Interviewer: Which surface of the target does this minibinder cover?

Designer: A patch of strands and loops on MraZ, a transcriptional regulator from an Elusimicrobiota bacterium, where a phenylalanine lies among polar and positively charged side chains. All structures and binding effects here are computed, not measured.

Interviewer: The target sequence is: MVTMKKVFIGISYLTLDKKGRIFLPQKFRFKKKYVLTYGIDNCVAIYPYQEWLKTTKKIENISLKDKSYQRIFNRIFFAQAEIVELDNQGRLLIPKKFKDKYSLSNEVVLVGNRNKVELWSKEEWEKYYKNAEKILNQIKSQIEI

The starting binder is: MSEERKERIRRLAAAGFEIAKARGSDDPRGFFRRLFKAENGDEPSDEEDDVALDVIQKLLKEQ

What happens with D26W, D27L and D49L?

Designer: In a binder loop, Asp26 hydrogen-bonds to target Ser12 and pairs with Lys27, while Asp27 hydrogen-bonds to target Thr15. In helix 3, Asp49 pairs with target Arg91. Predicted binding is far weaker, and the binder has no reliable placement. Hydrophobic replacements probably cannot sustain those polar links.

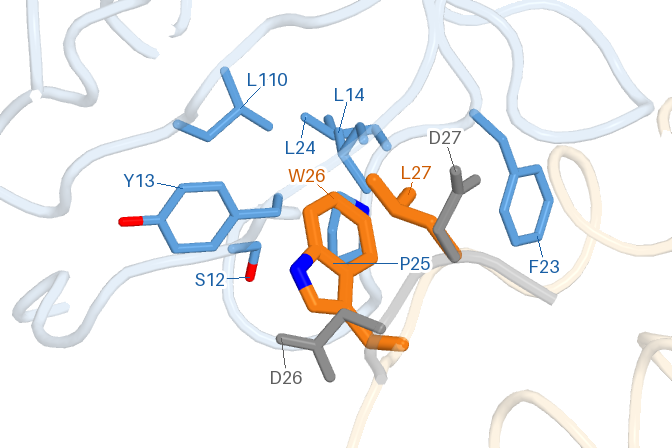
D26W and D27L overlaid on the earlier pose near target Ser12, Leu14 and Pro25, with old side chains gray, new ones orange and target residues blue. Dashes in these pictures mark polar contacts in a single prediction; a bond that most other predictions lack is treated as absent in the text.

Interviewer: And E43V, D50Q and L53M?

Designer: The binder's loop residue Glu43 touches target Lys18. In helix 3, Asp50 forms a salt bridge with target Arg91, and Leu53 rests against target Phe23, Gln89 and Arg91. This variant comes out far behind in the prediction. Its contacts are uncertain, but losing the charge at 50 may contribute.

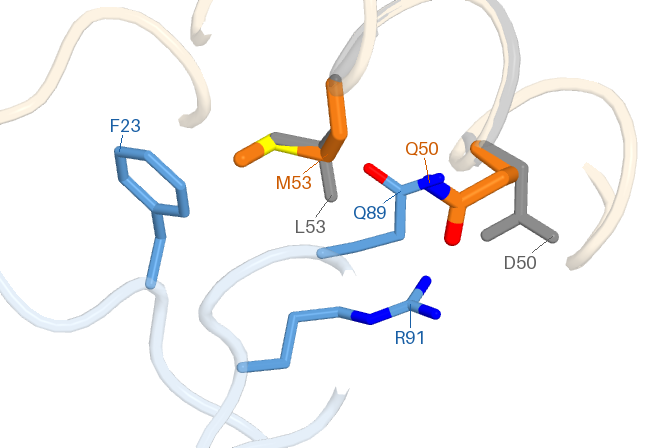
L53M and D50Q on the earlier pose, beside target Phe23, Gln89 and Arg91.

Interviewer: What about D49Y, D50Y and I56K?

Designer: Both aspartates pair with target Arg91, and Ile56, also in helix 3, touches target Phe23. The modelled interface deteriorates sharply, leaving no dependable arrangement. Removing acids and adding a lysine plausibly suits this basic surface poorly.

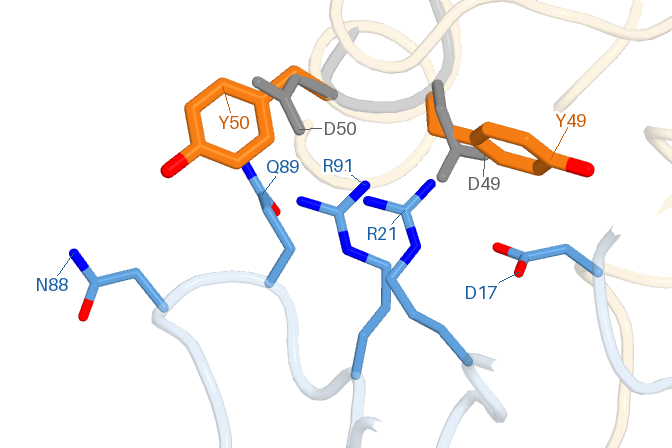
D49Y and D50Y on the earlier pose, near target Asp17, Arg21 and Arg91.

Interviewer: How do R8E, L12M and D50N fare?

Designer: Arg8 and Leu12, in binder helix 1, make no lasting target contact, whereas Asp50 has its bridge to target Arg91. Predicted binding is much weaker, with the placement unresolved. Asparagine keeps the size but drops the charge, which suggests the bridge matters, though the other changes could disturb the fold.

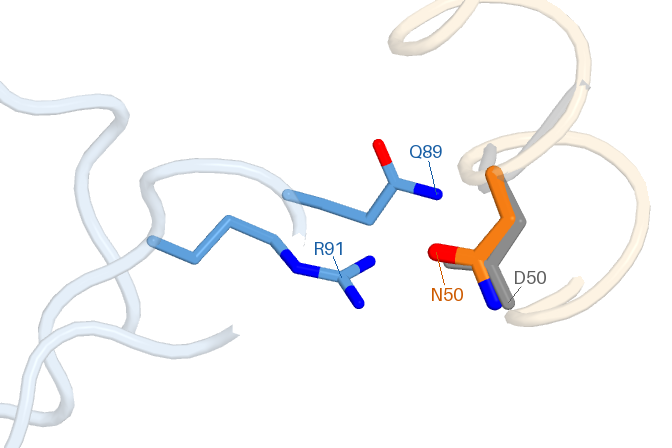
D50N on the earlier pose, beside target Gln89 and Arg91.

Interviewer: What do D27T and E43W do?

Designer: Binder Asp27 touches target Leu14 and bonds to both backbone and side chain of Thr15; binder Glu43 meets target Lys18. The variant falls far behind in the prediction and has no clear position. Threonine may not reproduce those hydrogen bonds, or the bulky tryptophan may interfere.

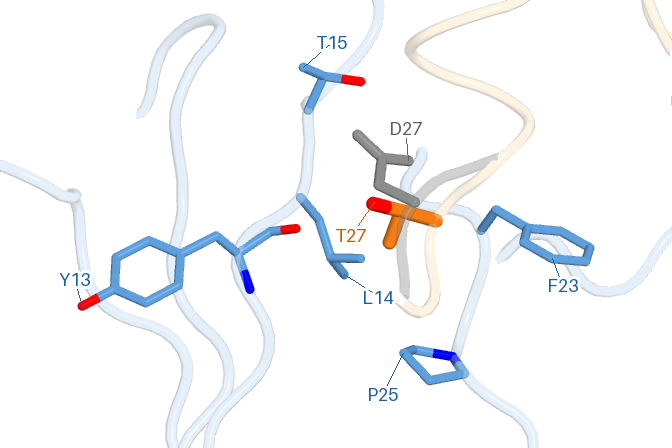
D27T on the earlier pose, near target Leu14 and Thr15.

Interviewer: And R29A, L53M and I56M?

Designer: Arg29, in binder helix 2, touches target Phe23 and pairs with Asp17, but lies near the target's positive Arg21 and Arg91. Binder Leu53 and Ile56 share that phenylalanine. Predicted binding is stronger, so this becomes the working design.

Binder Ala29, Met56 and now Pro28 touch target Phe23, while Met53 meets target Gln89 and Arg91. Target Arg21 pairs with binder Asp49 instead of Asp46. Relief of repulsion between arginines is a plausible reason, although the methionines may contribute.

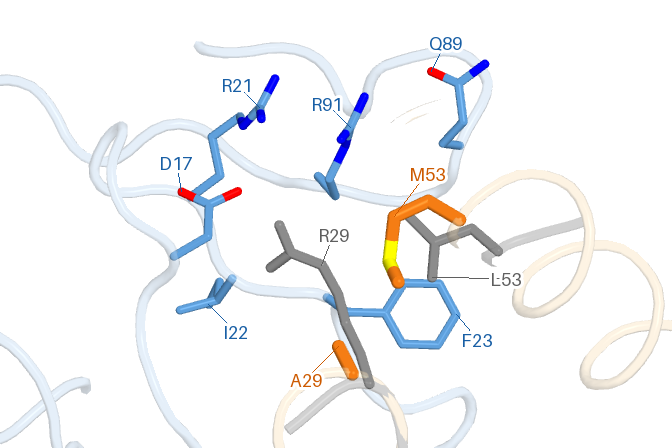
R29A and L53M among target Asp17, Arg21, Phe23 and Arg91.

Interviewer: From there, what about D26W, D54Q and L60R?

Designer: Binder Asp26 holds target Ser12 and Lys27. In helix 3, Asp54 hydrogen-bonds to target Gln89, and Leu60 lies against target Phe23 and Gln26. The modelled interface deteriorates greatly, and new contacts cannot be trusted. Lost loop bonds or added positive charge could be responsible.

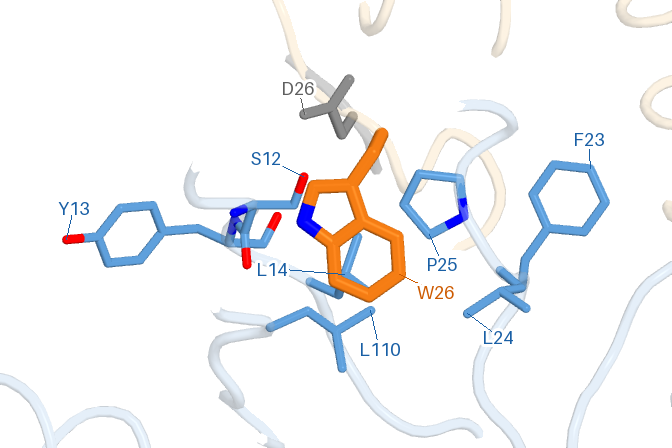
D26W on the earlier pose, near target Ser12, Leu14 and Pro25.

Interviewer: What follows from D49Q, D50V and L60I?

Designer: Binder Asp49 pairs with target Arg21 and Arg91, Asp50 shares the latter, and Leu60 covers target Phe23. Predicted binding is far weaker, without a settled arrangement. Leaving those arginines short of acidic partners seems the likeliest cause.

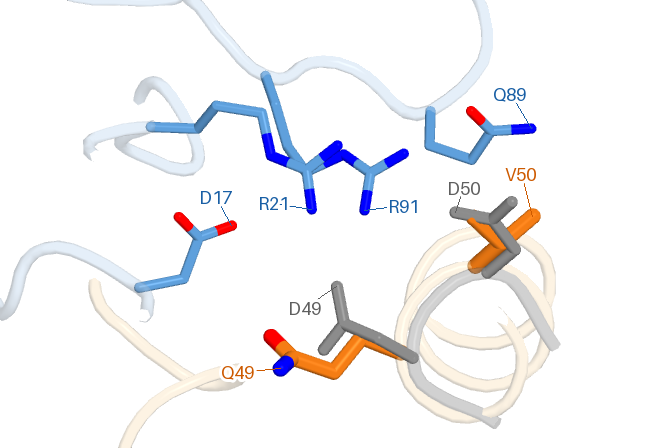
D49Q and D50V on the earlier pose, beside target Arg21 and Arg91.

Interviewer: And R33Q, D46Q and M56I?

Designer: Arg33, in binder helix 2, hydrogen-bonds to target Thr15 and touches Asp17. Asp46, in helix 3, pairs with target Lys19, and Met56 meets target Phe23. The prediction puts this variant far behind.

Gln33 only grazes the arginine's former partners. Gln46 touches target Lys19 and hydrogen-bonds to Arg21, while Ile56 stays on target Phe23. The shorter reach at 33 and the missing charge at 46 may both cost something.

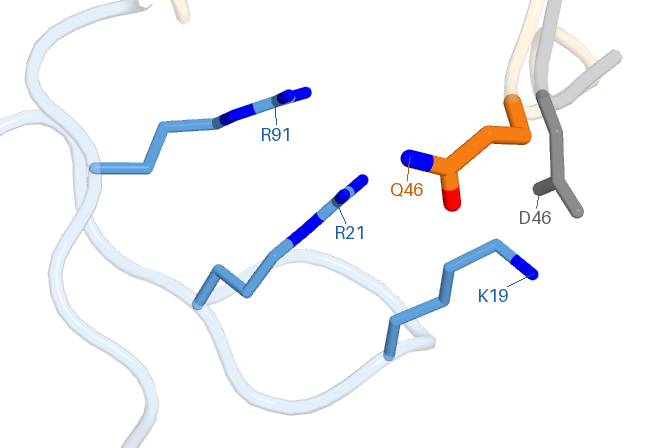
D46Q near target Lys19, Arg21 and Arg91.

Interviewer: How about M53V and D54V?

Designer: Binder Met53 touches target Gln89 and Arg91, and Asp54 hydrogen-bonds to that glutamine. The modelled interface improves, and both valines enter the working design.

Val53 keeps the methionine's partners and adds target Phe23; Val54 rests on target Gln89 without the hydrogen bond. Binder Gln57 regains target Phe23 as Ala29 slips away from it, and Asp50 picks up target Arg21 as Asp49 loses its bridges. Compact side chains may let helix 3 settle more snugly.

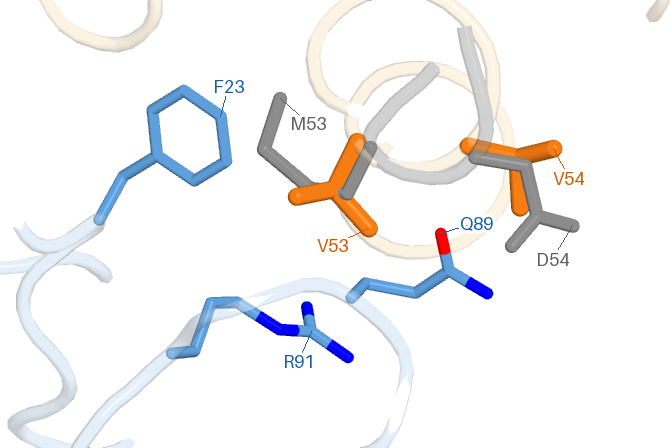
M53V and D54V against target Phe23, Gln89 and Arg91.

Interviewer: What happens with D26W and L60S?

Designer: Binder Asp26 still holds target Ser12 and Lys27, and Leu60 touches target Phe23 and Gln26. Predicted binding is much weaker, with no trustworthy placement. Every variant containing D26W suffers, suggesting a need for the small acid, but that change never appears alone.

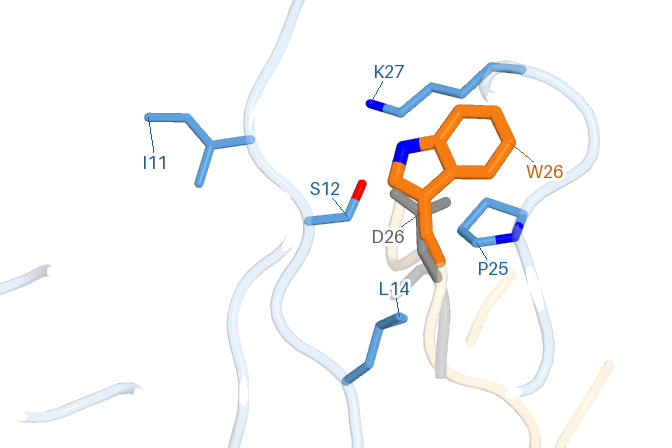
D26W near target Ser12, Pro25 and Lys27.

Interviewer: And D26Q with D50W?

Designer: Binder Asp26 pairs with target Lys27, and Asp50 with target Arg21 and Arg91. This one lands far behind in the prediction, its contacts unresolved. Glutamine can hydrogen-bond, but neither replacement can form a salt bridge, which probably matters.

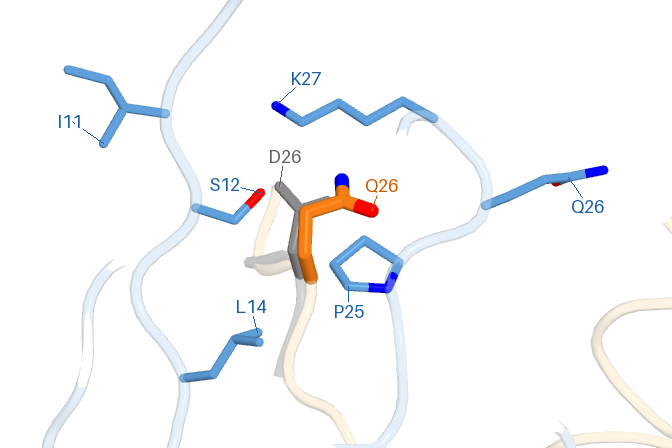
D26Q on the earlier pose, beside target Ser12 and Lys27.

Interviewer: What of D27N, E43Q and D46M?

Designer: Binder Asp27 bonds to target Thr15, Glu43 now lacks a regular partner, and Asp46 touches target Lys19. The modelled interface deteriorates severely, with no clear docking position. Each change removes negative charge, so attraction to the basic patch may fade.

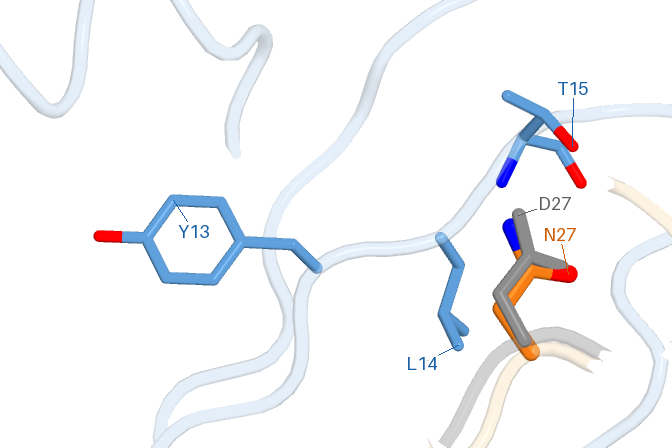
D27N on the earlier pose, near target Tyr13, Leu14 and Thr15.

Interviewer: How do R33G and L60S compare?

Designer: Binder Arg33 reaches target Thr15 and Asp17; Leu60 covers target Phe23 and Gln26. Predicted binding is far weaker. Ser60 still touches the phenylalanine and hydrogen-bonds to the glutamine, but Gly33 holds nothing steadily. The arginine's lost bonds are a likely cause, and glycine may also loosen the helix.

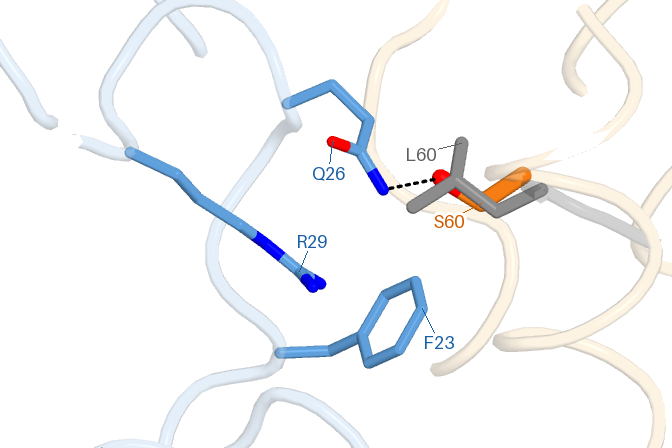
L60S beside target Phe23, Gln26 and Arg29.

Interviewer: And R33F with L60V?

Designer: Again, binder Arg33 starts on target Thr15 and Asp17, and Leu60 on target Phe23 and Gln26. The variant comes out far behind in the prediction. Val60 keeps the leucine's partners and binder Asp49 regains its bridges, yet Phe33 finds no stable contact. That points toward position 33 without isolating it.

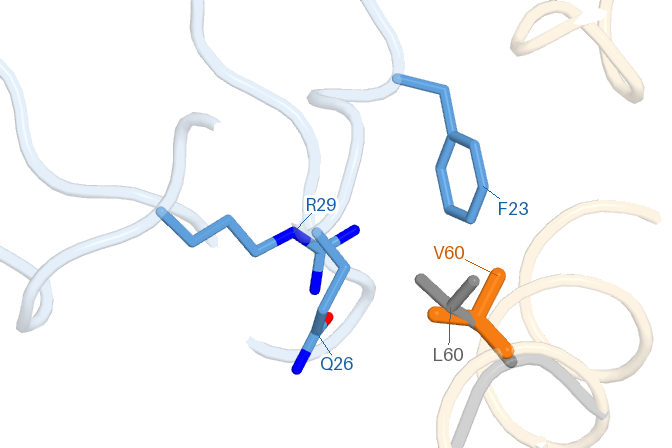
L60V beside target Phe23, Gln26 and Arg29.

Interviewer: What about P28M and L60K?

Designer: Pro28, in binder helix 2, and Leu60 both lean on target Phe23. Predicted binding becomes much weaker, and the geometry is uncertain. Lysine may suit that nonpolar contact poorly, and replacing the rigid proline could unsettle the adjoining loop.

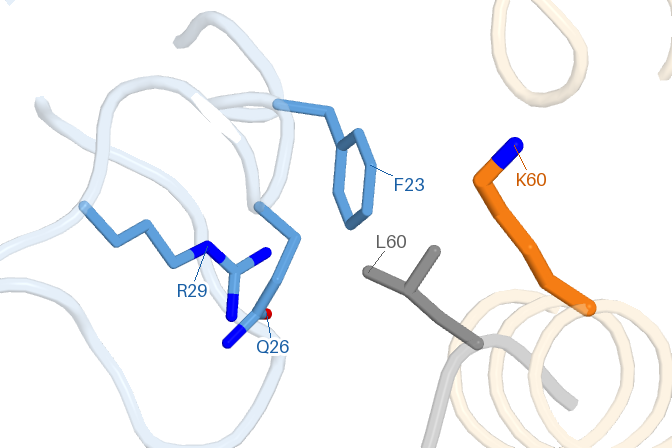
L60K near target Phe23, Gln26 and Arg29.

Interviewer: What do A29P and R33Y give?

Designer: Binder Ala29 only brushes target Phe23, while Arg33 bonds to target Thr15. The modelled interface deteriorates greatly, leaving no credible placement. Proline could distort helix 2, and tyrosine is unlikely to reproduce arginine's hydrogen bonds.

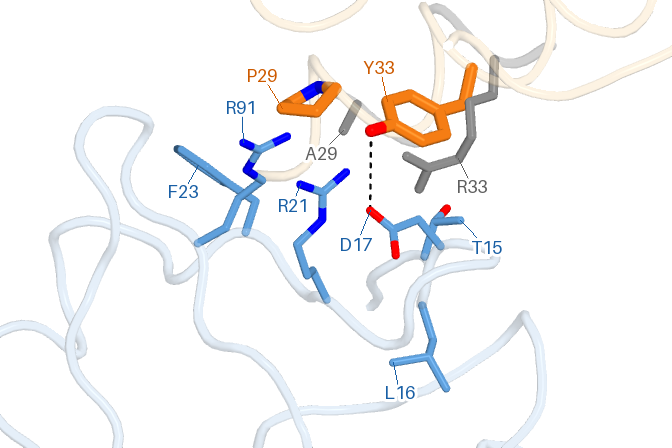
R33Y and A29P near target Thr15, Asp17 and Phe23.

Interviewer: And V53L, V54D and M56I?

Designer: Binder Val53 touches target Phe23, Gln89 and Arg91; Val54 shares the glutamine and Met56 the phenylalanine. With these starting residues restored, predicted binding is weaker.

Leu53 misses target Phe23, Ile56 retains it, and Asp54 again hydrogen-bonds to target Gln89. Binder Asp50 loses target Arg21, though other bridges return. Since Ala29 remains, the helix 3 changes appear to help as a group, perhaps through better packing.

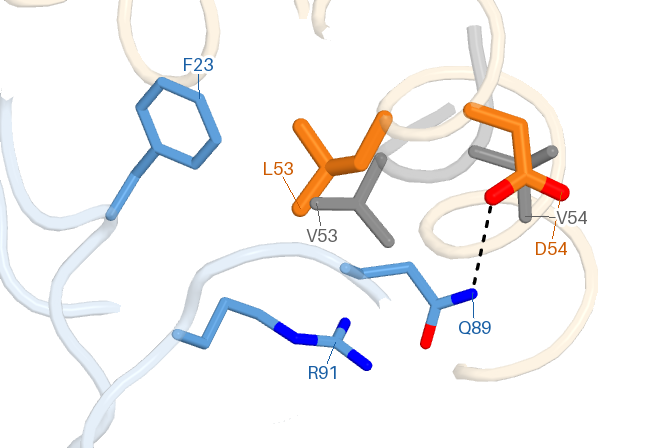
V53L and V54D against target Phe23, Gln89 and Arg91.

Interviewer: Which design is best overall?

Designer: The working design carrying R29A, L53V, D54V and I56M. It comes out ahead of the start in the prediction, with a confidently modelled interface.

Its sequence is: MSEERKERIRRLAAAGFEIAKARGSDDPAGFFRRLFKAENGDEPSDEEDDVAVVVMQKLLKEQ

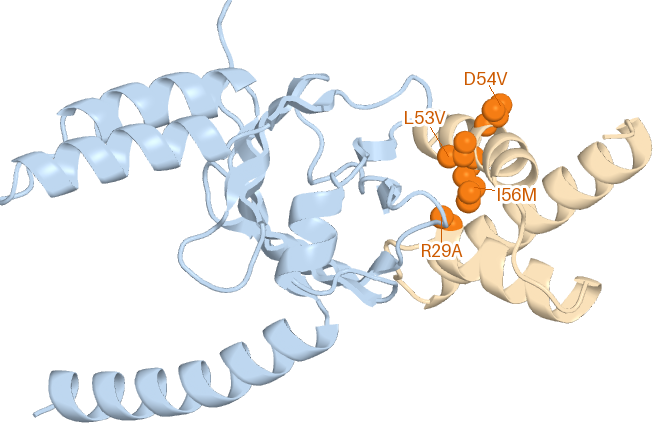
The final complex, with the target pale blue, the binder pale orange and side chains that differ from the start as orange spheres.

Interviewer: So what does this target want from a binder?

Designer: The predictions favor nonpolar packing around target Phe23, supplied by binder Pro28, Val53, Met56 and Leu60, with Val54 against target Gln89. Binder Gln57 touches both of those target residues and hydrogen-bonds to the target's Arg29, though no variant tests it.

Around that center, they favor charged anchors: an acid at binder position 26 for target Ser12 and Lys27, another at 50 for target Arg21 and Arg91, and binder Asp27 and Arg33 for target Thr15. A small residue seems to suit binder position 29.

They argue against neutralizing those acids, replacing Arg33, or putting positive charge beside the target's arginines or Phe23. Because every variant combines changes, each preference at a single position remains an inference.